The starting design is a nanobody (VHH) modelled against a DUF3846 domain-containing protein from Gammaproteobacteria, which it meets with all three CDR loops.

Target sequence: MSVAIKFEIKGTPTTGYVLFKTYEEIGYNKLASFQQLVGGLIEPVAYIDGAVLLMNENALNDGLLAWRVPPELERIVPEHFRVNGHKVLCGPVILVADDGEDYHGFKTVELAENALK

Starting nanobody: QVQLVESGGGVVQPGRSLRLSCAASGFIDNILAMGWYRQAPGKQRELVARIYSGGGPTNYADSVKGRFTISRDNSKNTMYLQMNSLKPEDTAVYYCAANVVVEGGRIQTYWGQGTQVTVSS

Predicted starting complex, target first:
Amino acid sequence: MSVAIKFEIKGTPTTGYVLFKTYEEIGYNKLASFQQLVGGLIEPVAYIDGAVLLMNENALNDGLLAWRVPPELERIVPEHFRVNGHKVLCGPVILVADDGEDYHGFKTVELAENALK
Amino acid sequence: QVQLVESGGGVVQPGRSLRLSCAASGFIDNILAMGWYRQAPGKQRELVARIYSGGGPTNYADSVKGRFTISRDNSKNTMYLQMNSLKPEDTAVYYCAANVVVEGGRIQTYWGQGTQVTVSS
């Protein structure tokens, strides 16, 4: 099993916006999987021990939705993402494992969740 | 509701340097990131460099890495692009942009008027 945690904001101004958290399979072509999940070229936005948070490198200029990071991400998202009192990220974002040589999916959902703790 | 004013463009010889400035005013507390873009005649506008409000990670186009440096002086609400070792292919109109979190959490991009940089013998 090779899995990423994905955070994605969905909704409309009428229905309101909800942040979804899902577990997504990472295929054999890891880079293609990462790019498909974030909707474009990847940009690392946070590093933690054994993991990295990836965002679409063009999310800001493509006008993707910004979202207030939930409590589980507050610790790992850097302070430079704070705008008017709240840390924000933009568009789909994924957490993947980082062993110091490359990025890859977590072997289990439990390992992925432990990286957030 | 953010105004951006670029300055520092000009005509220079190859190998020389210029420093572009972008002064931001208005509702600047909601700026998430700022960046420099350029557009050469007959080409599409392209990202040159980007910086987040707190400094943070910077992004550079491959063609300018090692030669250009983006920076920000928060006390003056001004972003800079230091352009060293200029080449004729750097000739373009350079635009400042700000990505601002606005009503409802949307990102709105504001643009400056542009400043001409010409690198020629």

Numbering runs sequentially along each chain and follows no antibody scheme. Residues belong to the binder unless marked as the target's. All structures are computed, and the effects of mutations come from interface scores, not from experiment.

In CDR1, L32 lies against a hydrophobic patch formed by target L60, F81, V83 and V88. In CDR2, Y52 and P57 meet target H80, while R50 forms a salt bridge with target E43. Framework Y37 and CDR3 residue N99 hydrogen-bond to target N61, and G105 makes a backbone hydrogen bond with A66 in a target strand. This design is the first lead.

## Candidate 1: R106→V + I107→Y

In CDR3, R106 grazes target L65, and I107 rests on target L60 and A66. With both replaced, the candidate is inferior by the score. It yields no reliable binding pose. Tyrosine may be too large for position 107, but its effect cannot be separated from the valine's.

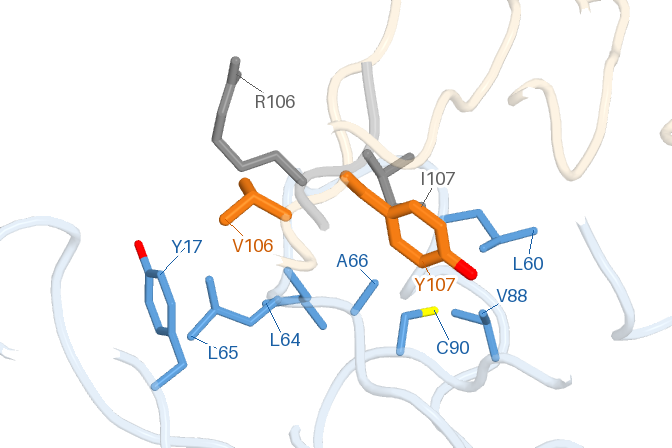
R106→V + I107→Y near target L60, L65 and A66, with old side chains in gray, new ones in orange and target residues in blue. Each close-up shows one of several predicted models, with close polar atoms joined by dashes; the text goes by what most predictions agree on, which may be fewer bonds.

## Candidate 2: I31→F + N59→S

Both residues are peripheral, I31 brushing target V83 and N59 target E43. The score is essentially unchanged, and the starting design remains the current lead. The candidate's placement is too uncertain to show what the new side chains do.

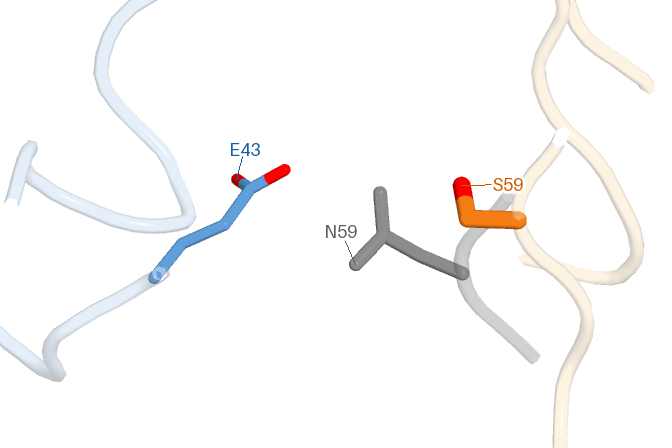
N59→S beside target E43.

## Candidate 3: R50→L

R50 pairs with target E43 and hydrogen-bonds to the backbone of target E57. Leucine here is inferior by the score. No dependable pose emerges, but a hydrocarbon side chain can supply neither interaction, which is the likely cost.

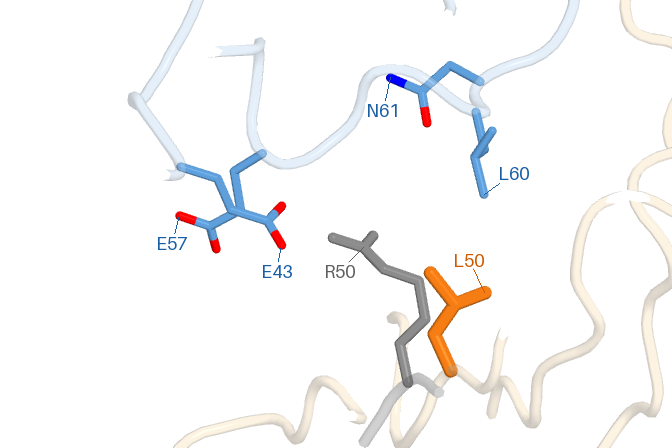
R50→L with target E43, E57, L60 and N61.

## Candidate 4: R50→T + P57→S + G105→L

The salt-bridging arginine is replaced together with P57, which lies on target H80, and G105, which bonds to the backbone of target A66. The result is inferior by the score, and its pose is unresolved. Losing the charge pair probably hurts again, and leucine may also crowd the target strand.

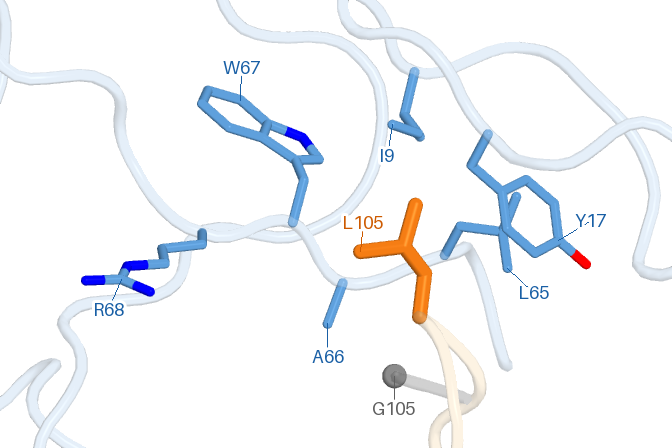
G105→L laid onto the earlier design's pose, near target Y17, L65, A66 and W67.

## Candidate 5: N30→Q + L32→T + S53→H

N30 contacts target V83, L32 covers the hydrophobic patch, and S53 just reaches target H80. By the score, this combination is inferior. It has no trustworthy pose. Putting a smaller, more polar threonine on the patch is a plausible cause, though the other mutations may contribute.

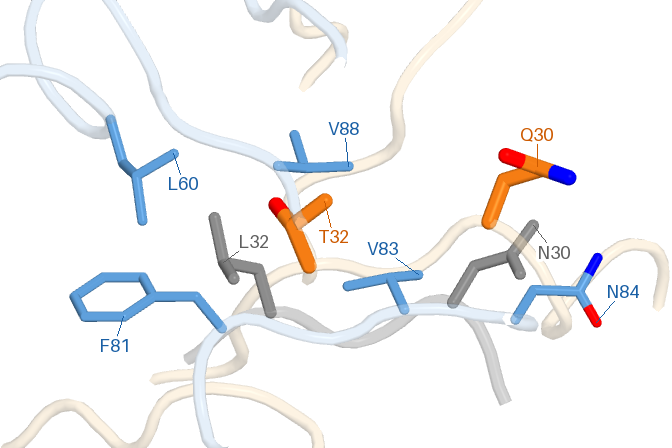
N30→Q + L32→T with target L60, F81, V83 and V88.

## Candidate 6: R106→P

The long, flexible R106 makes only glancing contact with target L65. Proline proves superior by the score, and this candidate becomes the current lead.

P106 sits against target L65, and neighboring I107 gains a backbone hydrogen bond with target L64. Elsewhere, R50 loses its bond to target E57, and Y52 its contact with target L60. Because proline restricts backbone rotation, it probably holds CDR3 in a shape suited to pairing with the target's main chain.

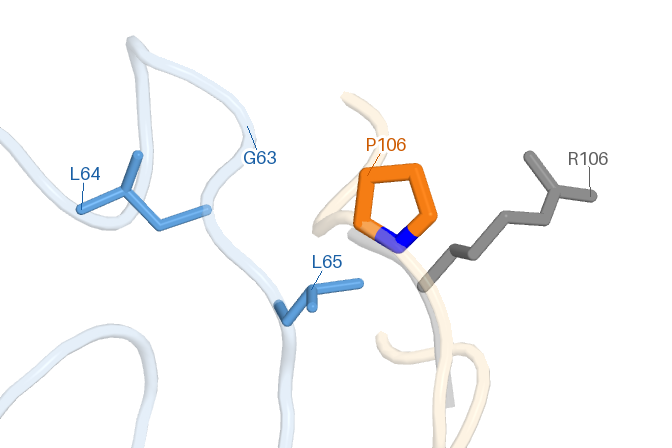
R106→P beside target G63, L64 and L65.

## Candidate 7: Y52→T + P57→Y + P106→Y

In the current lead, Y52 lies against target H80 and F81, P57 against target H80, and P106 against target L65. Changing all three leaves the design far inferior by the score, with no credible pose. Removing an aromatic contact and two backbone-constraining prolines offers several possible causes.

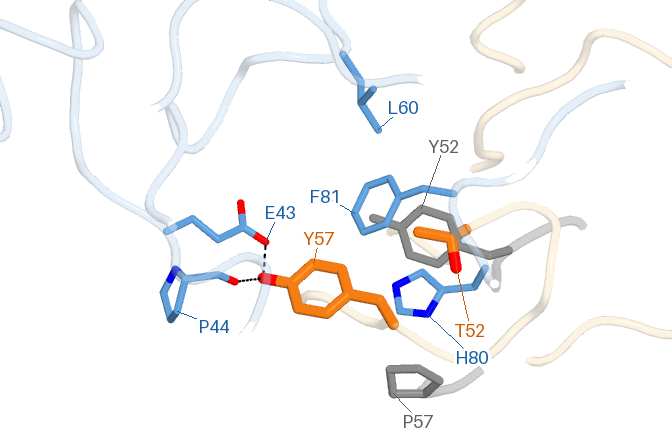
Y52→T + P57→Y near target L60, H80 and F81.

## Candidate 8: G54→A + I107→V

G54 scarcely reaches target H80. I107 contacts target L60, G63, A66 and C90, besides bonding to target L64. The pair is superior by the score and is carried forward in the current lead.

A54 now rests on target H80. V107 keeps the backbone bond and its neighbors except target A66, which V101 picks up. Alanine's added methyl plausibly fills a small gap, while the shorter valine may fit its site more easily.

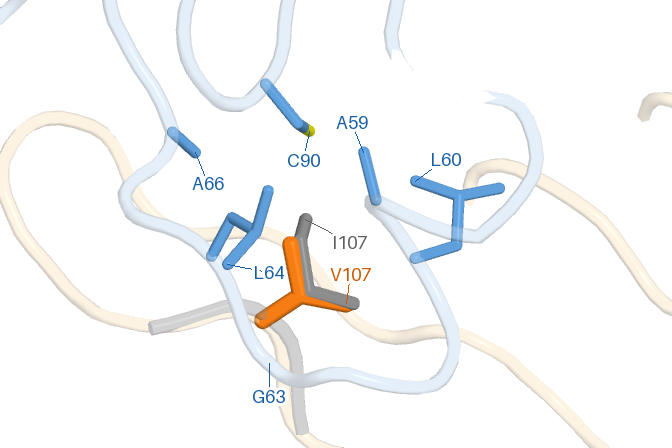
I107→V among target L60, G63, L64, A66 and C90.

## Candidate 9: A33→V + S53→V + V102→L

A33 lightly touches target L60, S53 has no persistent partner, and V102 skims target A66. This candidate is superior by the score, so all three mutations join the current lead.

V33 now packs against target L60. N30 and L32 regain contacts with target V83 that had faded since the start, while V101 leaves target A66. V53 still has no partner, and L102 stays marginal. Better coverage of the hydrophobic patch is the likely benefit, although no single mutation can be credited.

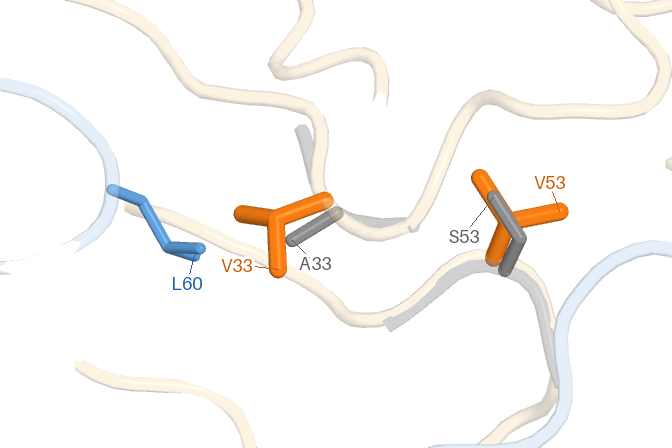
A33→V + S53→V with target L60.

## Candidate 10: Y52→L + E103→D

Y52 meets target H80 and F81, and E103 lies along target R68. The double mutant is far inferior by the score and cannot be placed reliably. Both changes look conservative, but leucine lacks a flat ring to set against aromatic partners, and aspartate has less reach than glutamate. Either could matter.

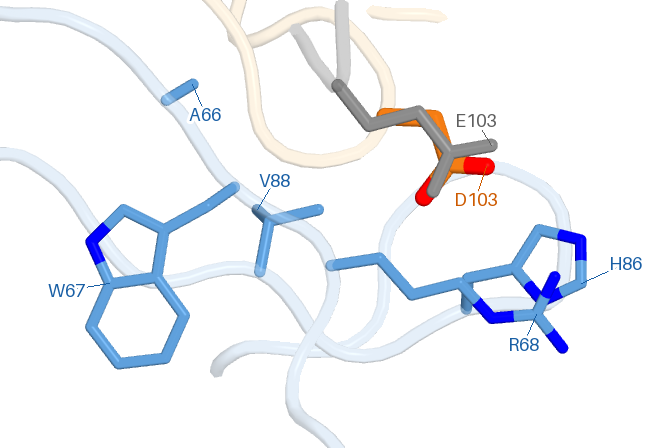
E103→D laid onto the earlier design's pose, near target W67, R68 and H86.

## Candidate 11: R50→V + P106→W

R50 supplies the salt bridge to target E43, and P106 the contact with target L65. Their replacement is far inferior by the score. The pose is uncertain, but the result fits the loss of both a charge pair and a restraint on CDR3.

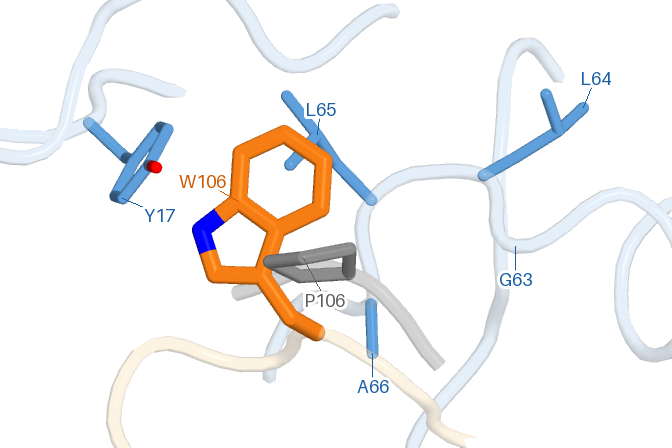
P106→W laid onto the earlier design's pose, near target Y17, L64 and L65.

## Candidate 12: D29→S + E103→D + T109→P

D29 grazes target V83 and N84, E103 rests on target R68, and T109 brushes target L60 and N61. By the score, the candidate is far inferior.

S29 remains peripheral, D103 only just reaches target R68, and P109 has no lasting contact. N99 gains a hydrogen bond to the backbone of target L60, evidently without compensating. The shortened acid is a suspect shared with candidate 10, though proline at 109 may also distort the loop.

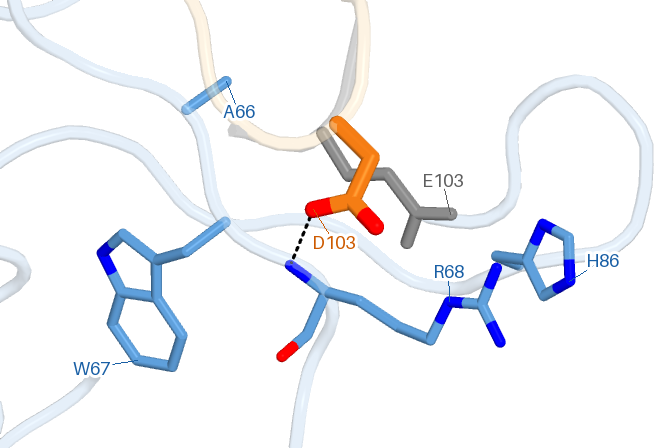
E103→D with target A66, W67, R68 and H86.

## Candidate 13: P57→F + L102→E + V107→L

P57 contacts target H80, L102 skims target A66, and V107 nestles among target L60, G63 and C90. The combination is far inferior by the score.

F57 still meets target H80, but E102 finds no steady partner. L107 keeps its backbone bond while losing target C90. N30 and L32 leave target V83, and L32 also leaves target L60. New contacts from Y37 to target N61 and from N99 to target L60 apparently cannot offset the poorer coverage of the patch.

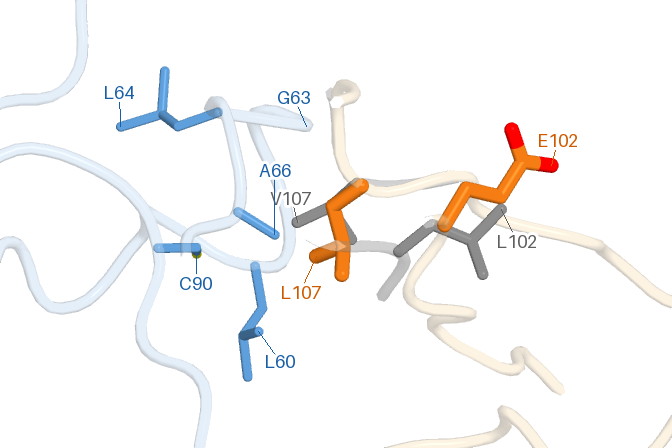
L102→E + V107→L near target L60, G63, A66 and C90.

## Candidate 14: V107→F

Only V107 changes, in its niche among target L60, G63 and C90. Phenylalanine is far inferior by the score and gives no convincing pose. The ring probably cannot fit while the backbone stays close enough to bond with target L64.

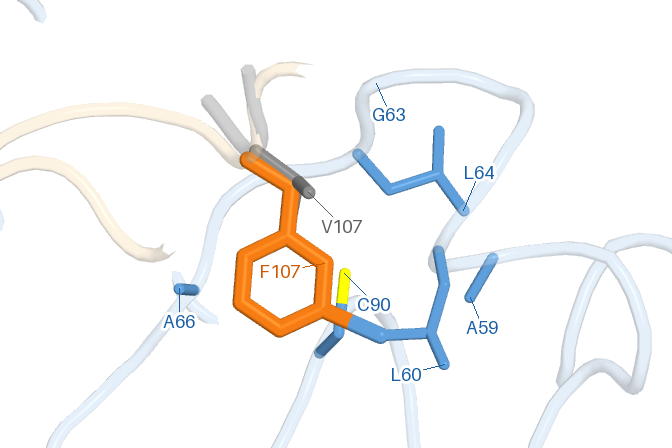
V107→F among target L60, G63, L64 and C90.

## Candidate 15: I31→D + G56→H + V101→K

I31 has no stable contact in the current lead, G56 grazes target H80, and V101 covers target V83 and V88. This set is far inferior by the score, and its placement is unresolved. Lysine's charge would suit those two valines poorly, although the other mutations may share the blame.

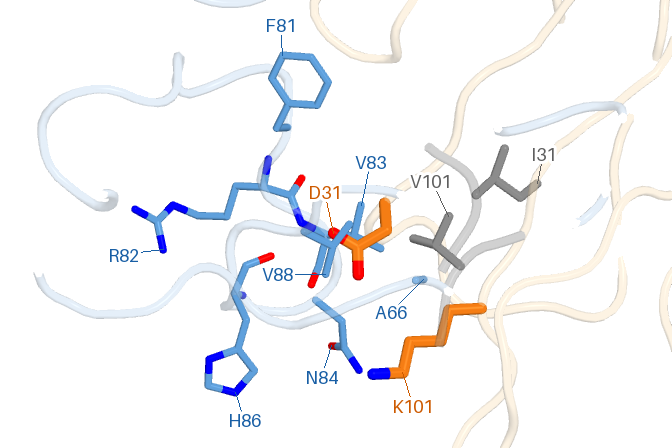
I31→D + V101→K laid onto the earlier design's pose, near target F81, V83, N84 and V88.

## Candidate 16: V107→I

This mutation restores the original residue where valine contacts target L60, G63 and C90. The reversion is far inferior by the score.

I107 retains those partners and the bond to target L64, so local contacts do not explain the drop. Farther away, N30 and L32 lose target V83. One extra carbon may shift the nanobody enough to loosen CDR1, a pattern also seen in the leucine-bearing candidate 13.

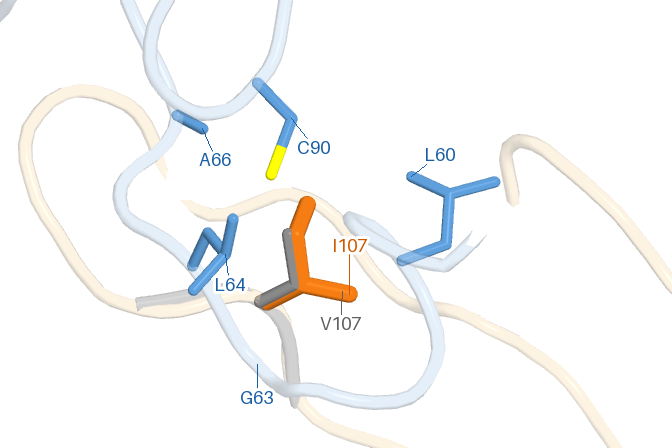
V107→I among target L60, G63, L64 and C90.

## Candidate 17: Y52→L + V107→L + T109→L

Y52 lies on target H80 and F81, V107 occupies the niche by target C90, and T109 lightly touches target L60 and N61. With three leucines, the design is far inferior by the score. No reliable pose is found, but removing the ring at 52 and enlarging 107 both echo earlier setbacks.

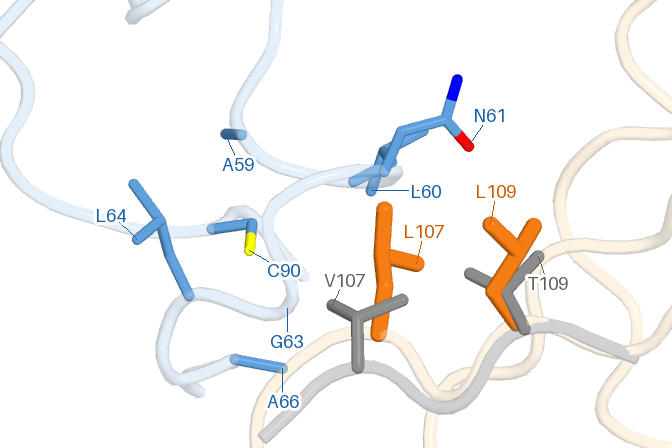
V107→L + T109→L laid onto the earlier design's pose, near target L60, N61, G63 and C90.

## The resulting design

Candidate 9 is the best overall and is far superior to the start by the score. It carries A33→V + S53→V + G54→A + V102→L + R106→P + I107→V, and its interface is predicted with confidence.

Final nanobody: QVQLVESGGGVVQPGRSLRLSCAASGFIDNILVMGWYRQAPGKQRELVARIYVAGGPTNYADSVKGRFTISRDNSKNTMYLQMNSLKPEDTAVYYCAANVVLEGGPVQTYWGQGTQVTVSS

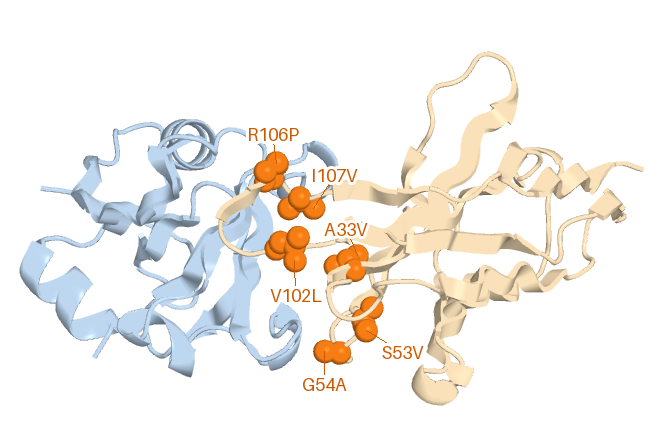
The whole final complex, with the target in pale blue, the binder in pale orange and side chains that differ from the start as orange spheres.

## What the target asks of a binder

The predictions favor nonpolar coverage of target L60, F81, V83 and V88 by L32, V33 and V101, with N30 alongside. Around target H80, they favor aromatic Y52 with compact A54 and P57. The polar anchors are R50, paired with target E43, and Y37 and N99, bonded to target N61. Glutamate at 103 appears to offer the reach needed for target R68.

In CDR3, the favored arrangement depends on main-chain pairing: G104 and G105 bond to target A66, and V107 to target L64. Proline at 106 and valine at 107 suit this close approach. These two preferences and arginine at 50 are the best supported, because single mutations test them.

The predictions argue against enlarging position 107, even by one carbon, and against giving up R50 or P106. More tentatively, since the evidence comes from combined mutations, they disfavor removing the ring at 52, shortening the acid at 103, and placing polar or charged side chains at 32 or 101.